# Nanobody variants against an archaeal PadR-like regulator

The target is an archaeal PadR-like transcriptional regulator, possibly just one domain of it: MSQLPRELKKGLIELSILGILSRGRKYGLEIIKELDSLSNGFLKIKEGTLYPALHRMEARGLIESEWEIVESGIPRKYYKLTDEGIKKYEEGKKIWKVMVESMNNILGENDE

The starting nanobody, numbered sequentially along its chain: QVQLVESGGGLVQSGDSLRLSCTASGRAISDFGVGWYRQAPGKRRELVADISEEGDTDYADSVKGRFTISRDNTKDTVYLQMNSLKPEDTAVYYCNALLYRPEATYWGKGTQVTVSS

Modelled complex:
Amino acid sequence: MSQLPRELKKGLIELSILGILSRGRKYGLEIIKELDSLSNGFLKIKEGTLYPALHRMEARGLIESEWEIVESGIPRKYYKLTDEGIKKYEEGKKIWKVMVESMNNILGENDE
Amino acid sequence: QVQLVESGGGLVQSGDSLRLSCTASGRAISDFGVGWYRQAPGKRRELVADISEEGDTDYADSVKGRFTISRDNTKDTVYLQMNSLKPEDTAVYYCNALLYRPEATYWGKGTQVTVSS
Repeated sequence: MSQLPRELKKGLIELSILGILSRGRKYGLEIIKELDSLSNGFLKIKEGTLYPALHRMEARGLIESEWEIVESGIPRKYYKLTDEGIKKYEEGKKIWKVMVESMNNILGENDE
Repeated sequence: QVQLVESGGGLVQSGDSLRLSCTASGRAISDFGVGWYRQAPGKRRELVADISEEGDTDYADSVKGRFTISRDNTKDTVYLQMNSLKPEDTAVYYCNALLYRPEATYWGKGTQVTVSS
């Protein structure tokens, strides 16, 4: 079973979105595609999971969105990190590094 | 193409309950997640509850414990059960599909909920 408890999944999705947006602004389907490809399917999520997360992150001031008319004439909503979002991302990376090291020690993955 | 129609609003007193309905046509509601939003005068539209295609739910802090979102795929309907209503819950309530859309203009007319003290 590779599925995570719901609460852990929510935290991983948020940090993952911050990581994707740290590389540049994206629209929602790009985020879904990159989550899937970068995680080799582990973080394959549907729109019904992504958009509430984006909405709540925007309400918390971590990301902001802007509309852009693409060449087809259809408006597209792009998301990017705010200054607070960048701070949250850098903090999350540091915590993730500590968590990985700590769990490896506890689970004996570094045992010789 | 999917059409979502809100219903069930009304004028109620503080402490009352209401159940809103969001009925889909054009696509089976089982194919997408649904969000309930609200907009009070002079405020931005906010997401208050959401339910994924697989039935996972989440809520804004302001409504946790009072509102329950649920889906009935056989009726192509998503419900928002609103208990212990407060005057600050007064707003127009909208449902919308949680799908990629090129525009934010697919908002219906909504359903008015007014909670008097």

All structures and changes in binding here are predicted, not measured.

## The CDR3 and CDR2 loops

The first variant changes the binder's leucine 99 to alanine and proline 102 to valine, and is predicted to grip the target far less tightly than the starting baseline. Leu99 lies against the target's Glu47, and Pro102 against its Ile74 and Pro75. The variant has no reliable placement, perhaps because CDR3 loses both bulk and proline's stiffness.

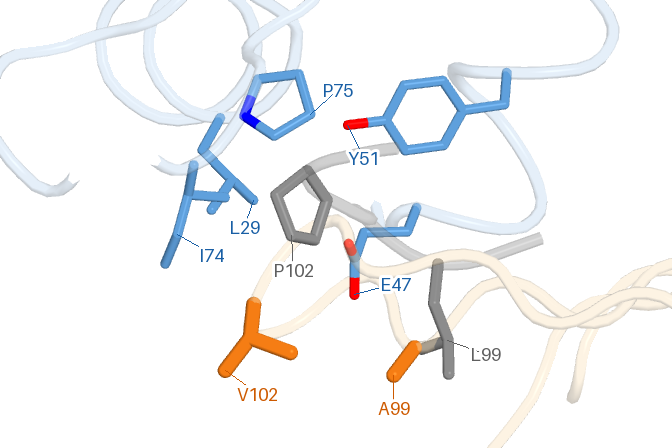
Leucine 99 to alanine and proline 102 to valine, overlaid on the baseline pose near target Glu47, Ile74 and Pro75, with old side chains gray, new ones orange and target residues blue. Dashes in these pictures mark polar contacts in a single prediction; the text goes by what most predictions agree on, which may be fewer bonds.

Next come serine 52 to threonine and alanine 104 to glutamine, with much weaker predicted binding than the baseline. Ser52 in CDR2 only grazes the target's Gly48 and Thr49, while Ala104 in CDR3 has no lasting contact. Threonine's branch might fit poorly, but the pose is uncertain and either replacement could be responsible.

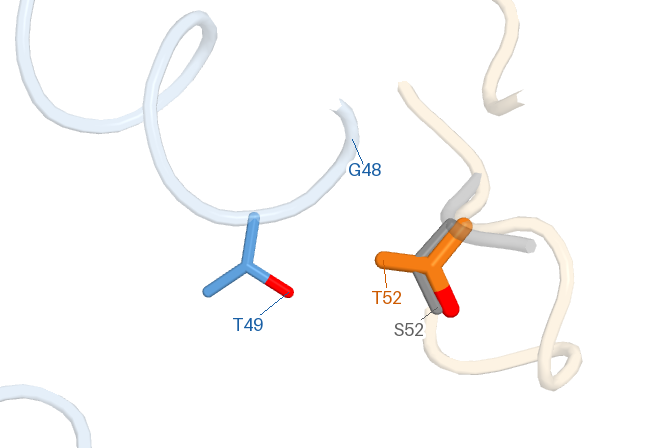
Serine 52 to threonine, overlaid on the baseline pose beside target Gly48 and Thr49.

With aspartate 50 to tyrosine, tyrosine 59 to alanine and tyrosine 100 to phenylalanine, predicted affinity increases, and this becomes the baseline. Tyr100 touches the target's Leu29 and Tyr51 and hydrogen-bonds to its Arg76. In a shifted pose, Phe100 gives up Arg76, keeps a backbone hydrogen bond to target Glu47, and adds contacts with target Gly28, Ile32, Leu50 and Leu54. Dropping the hydroxyl plausibly suits this greasy pocket.

In CDR2, Tyr50 trades a salt bridge with the target's Arg56 for a hydrogen bond, and Ala59 loses a faint contact with that arginine. The binder's Leu98 gains target Tyr51, while its Glu54 loses a salt bridge to target Lys46. No single replacement can take the credit.

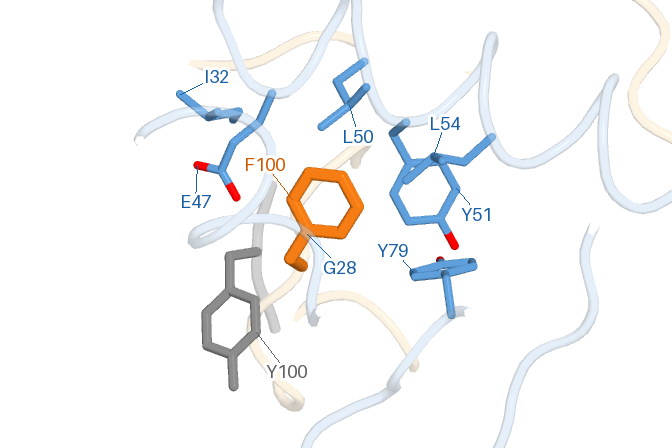
Tyrosine 100 to phenylalanine among target Gly28, Ile32, Leu50, Tyr51 and Leu54.

In this model, glutamate 53 to histidine with aspartate 56 to glutamine appears to leave the binder far worse at binding. Glu53 rests against the target's Lys46 and hydrogen-bonds to its Gly48 backbone, whereas Asp56 has no stable partner. The variant cannot be placed with confidence, and removing two acids near basic target residues may be why.

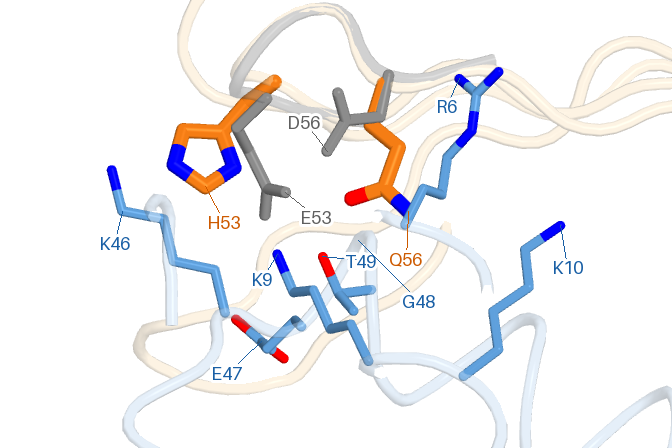
Glutamate 53 to histidine and aspartate 56 to glutamine, overlaid on the baseline pose near target Arg6, Lys10, Lys46 and Gly48.

The form with aspartate 56 to glutamate, leucine 99 to tryptophan and phenylalanine 100 to tryptophan is expected to hold the target much less tightly. No dependable pose emerges. Asp56 has no contact to lose, so I suspect the tryptophans are too bulky for Leu99's place beside target Glu47 and for Phe100's pocket.

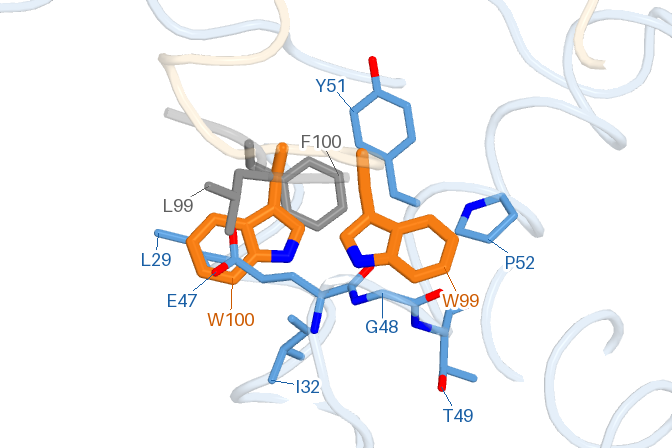
Leucine 99 and phenylalanine 100 to tryptophan, overlaid on the baseline pose near target Leu29, Ile32, Glu47 and Tyr51.

Alanine 59 to tyrosine, tested alone, gives far weaker computed binding than the baseline and no trustworthy pose. Ala59 has no steady contact, and the starting design has tyrosine here, so the contacts don't explain this result.

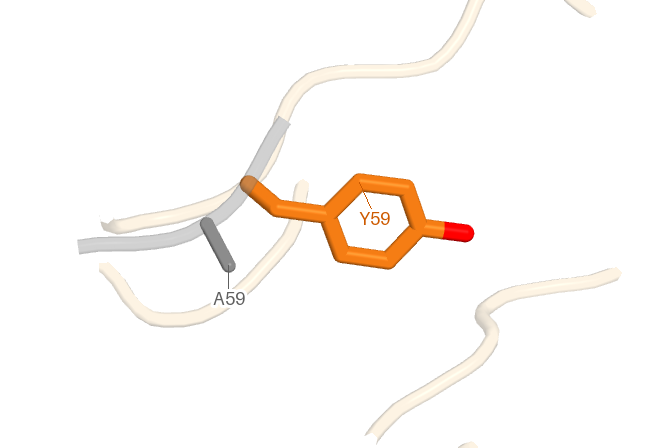
Alanine 59 to tyrosine, with no target residue close enough to draw.

After leucine 98 to asparagine and phenylalanine 100 to methionine, predicted affinity falls sharply and the pose becomes uncertain. Leu98 covers the target's Gly48, Tyr51 and Pro52, a surface offering little to a polar amide. Methionine is hydrophobic but flexible, and may not fill the pocket as Phe100's flat ring does.

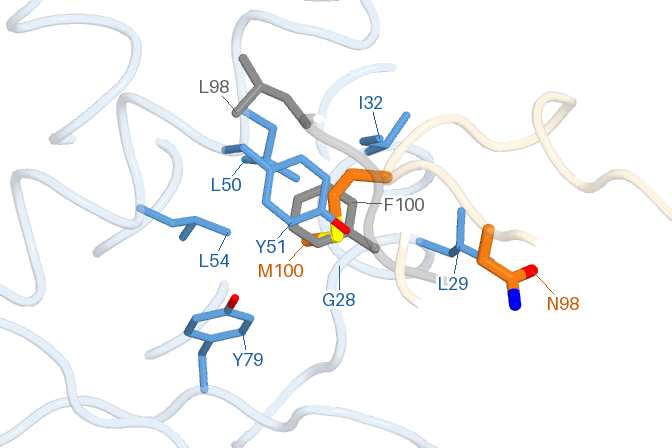
Leucine 98 to asparagine and phenylalanine 100 to methionine near target Leu29, Ile32, Tyr51 and Leu54.

## Around target Thr49 and the interface rim

Serine 52 to asparagine appears to make the modelled binder better at binding, and it joins the baseline. Where serine just brushes the target's Gly48 and Thr49, asparagine sits against Gly48 and hydrogen-bonds to Thr49. The longer side chain probably brings a polar group within reach, and here the gain belongs to one replacement.

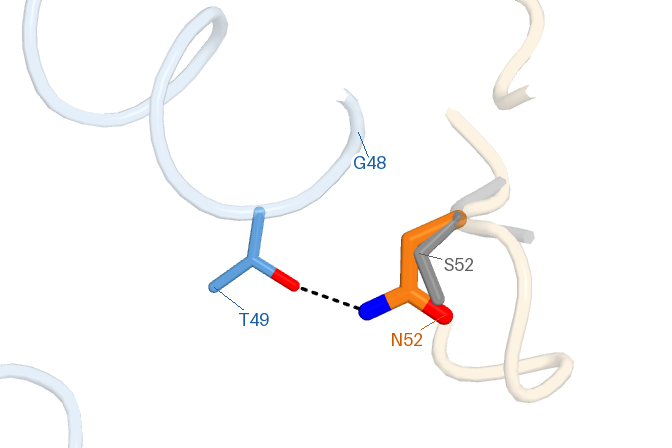
Serine 52 to asparagine beside target Gly48 and Thr49.

On this new baseline, the alanine 59 to tyrosine form is predicted to grip far less tightly. Again a residue without steady contacts is replaced and the pose becomes unreliable. An indirect effect on CDR2 is possible, but that is a guess.

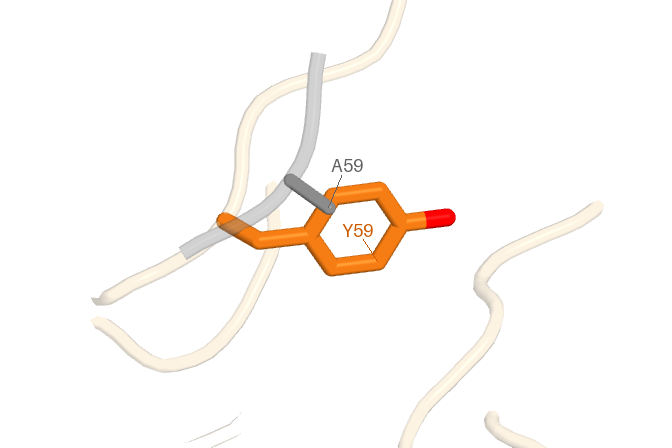
Alanine 59 to tyrosine in the Asn52 background, with no target residue near enough to show.

Glutamate 103 to aspartate yields a binder predicted to bind about as strongly as the baseline, which stays unchanged. Glu103 in CDR3 has no persistent contact, and aspartate only skims the target's Ile74. Shortening a peripheral acid seems to matter little.

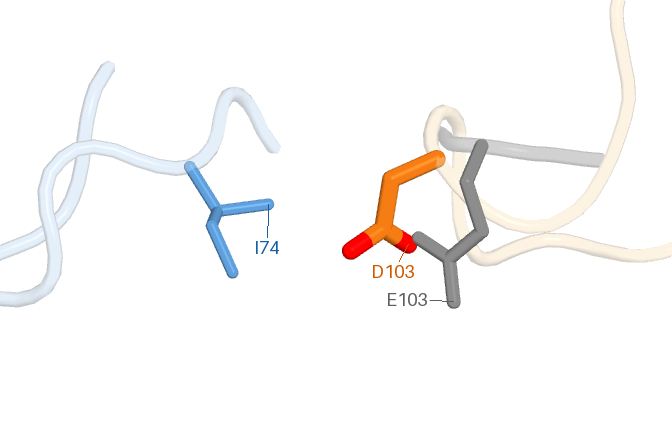
Glutamate 103 to aspartate near target Ile74.

## The faces opposite target Arg56 and Pro52

Following tyrosine 50 to aspartate together with glutamate 103 to aspartate, computed affinity rises, and both are carried forward. In the outgoing baseline, Tyr50 touches only the target's Pro52. Asp50 keeps that contact and restores the salt bridge to target Arg56, which the binder's Asp58 now also bridges. Asp103 has no steady contact and makes little difference alone, so the gain probably comes from position 50.

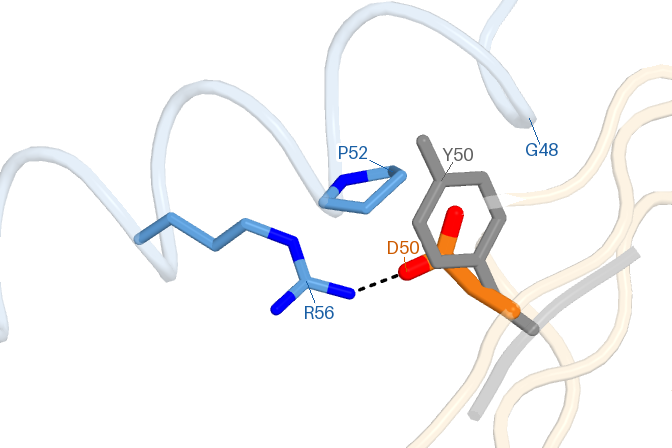
Tyrosine 50 to aspartate with target Gly48, Pro52 and Arg56.

In this model, aspartate 50 to leucine and aspartate 56 to serine leave the binder much worse at binding. Leu50 still touches the target's Pro52 but cannot form the salt bridge to its Arg56. Ser56 loses the contact Asp56 now makes with target Arg6, and framework Leu47 comes off target Pro52. Phe100 picks up target Tyr27 and Ile32, but that apparently cannot offset losing the acids.

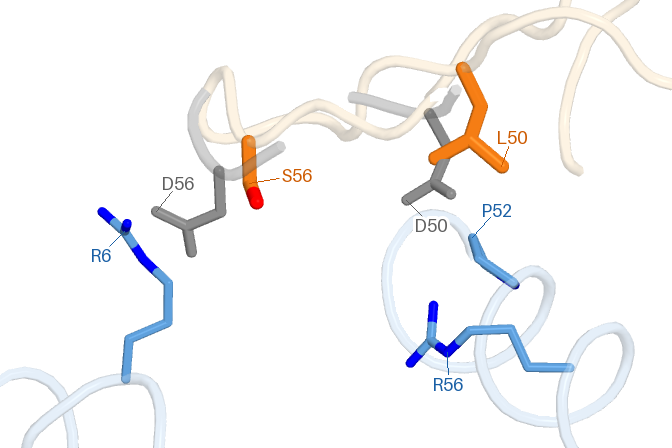
Aspartate 50 to leucine and aspartate 56 to serine near target Arg6, Pro52 and Arg56.

The variant combining glutamate 53 to aspartate, alanine 59 to aspartate and leucine 98 to arginine is expected to grip much more loosely. It has no convincing pose. The shorter acid may miss Glu53's hydrogen bond to target Gly48, and arginine puts a charge where Leu98 meets target Tyr51 and Pro52. Ala59 only grazes target Arg56, so its share is unclear.

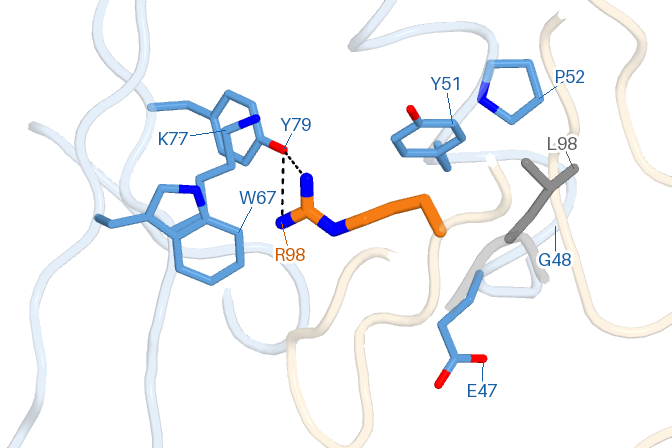
Leucine 98 to arginine near target Glu47, Gly48, Tyr51 and Pro52.

Glutamate 53 to proline with leucine 98 to glutamate gives far weaker predicted binding than the baseline, again without a reliable placement. Proline constrains CDR2 and cannot reach the target's Lys46 and Gly48 as Glu53 does. Variants with an amide, a base and an acid at 98 all fare badly, suggesting a need for a hydrophobic residue, though none isolates that position.

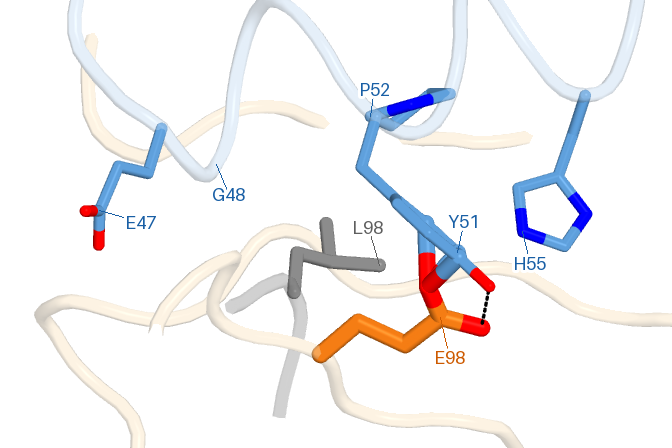
Leucine 98 to glutamate near target Gly48, Tyr51, Pro52 and His55.

With aspartate 50 to glutamine and aspartate 58 to glutamate, predicted affinity drops steeply. Gln50 keeps the target's Pro52 but loses the salt bridge to its Arg56. Glu58 still bridges that arginine but no longer pairs with target Lys10, and the binder's Leu47 loses target Pro52 and His55. Both charge and side-chain length seem to count here.

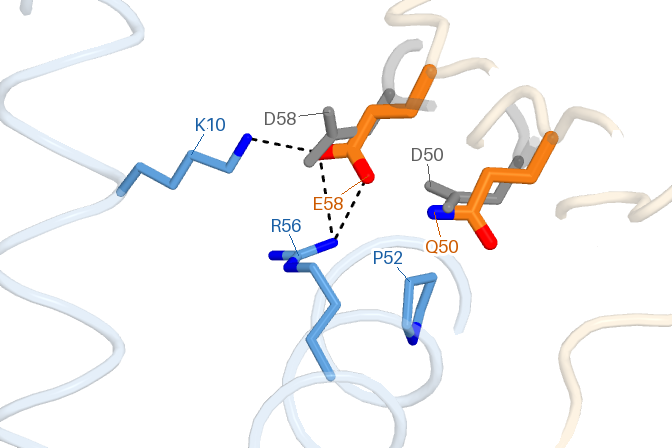
Aspartate 50 to glutamine and aspartate 58 to glutamate with target Lys10, Pro52 and Arg56.

Aspartate 50 to arginine with aspartate 56 to glutamate appears to leave the modelled binder far worse at binding, with its position unresolved. Arg50 would face the target's Arg56, likely turning attraction into repulsion. Glu56 may also disturb the contact with target Arg6.

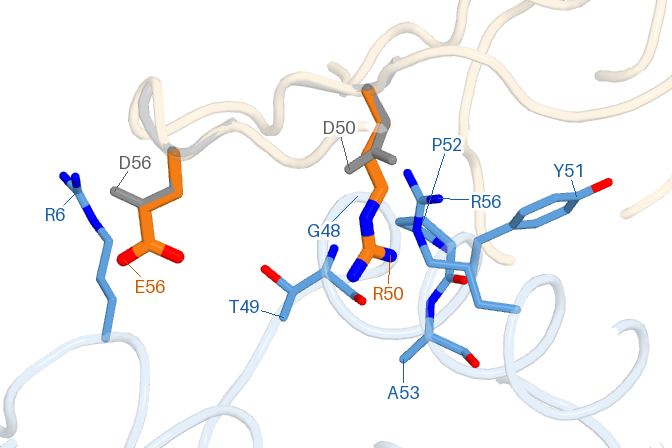
Aspartate 50 to arginine and aspartate 56 to glutamate, overlaid on the baseline pose near target Arg6, Pro52 and Arg56.

## The interface as a whole

The best design carries serine 52 to asparagine, tyrosine 59 to alanine, tyrosine 100 to phenylalanine and glutamate 103 to aspartate. It is predicted to bind far better than the start, with moderate confidence in the interface.

Its sequence is: QVQLVESGGGLVQSGDSLRLSCTASGRAISDFGVGWYRQAPGKRRELVADINEEGDTDAADSVKGRFTISRDNTKDTVYLQMNSLKPEDTAVYYCNALLFRPDATYWGKGTQVTVSS

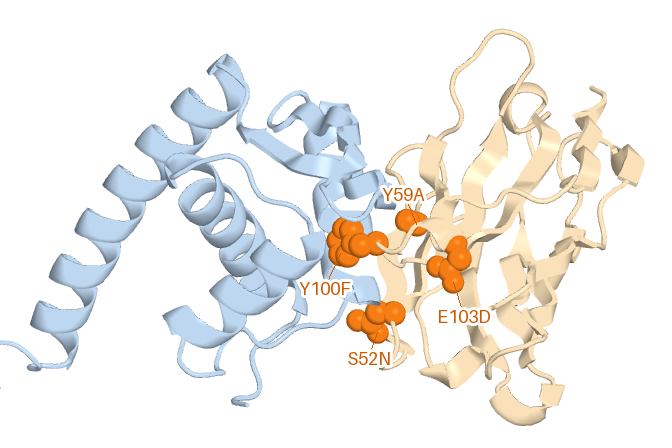
The final complex, with the target pale blue, the binder pale orange and side chains that differ from the start as orange spheres.

The predictions favor a hydrophobic CDR3, with Phe100 among the target's Leu29, Leu50, Tyr51 and Leu54, and Leu98 over its Gly48, Tyr51 and Pro52. The binder's Leu99 meets target Glu47, Pro102 meets target Ile74 and Pro75, and framework Leu47 covers target Pro52 and His55.

In CDR2 they favor acids facing the target's basic residues: Asp50 and Asp58 at Arg56, Asp58 also at Lys10, Asp56 at Arg6 and Glu53 at Lys46. Asn52 adds a hydrogen bond to target Thr49, while position 103 accepts either acid.

They disfavor tyrosine at 59 in the later backgrounds. On less certain evidence from combined replacements, they also argue against losing the acid at 50, replacing Glu53, putting polar or charged residues at 98, and using tryptophan or methionine at 100.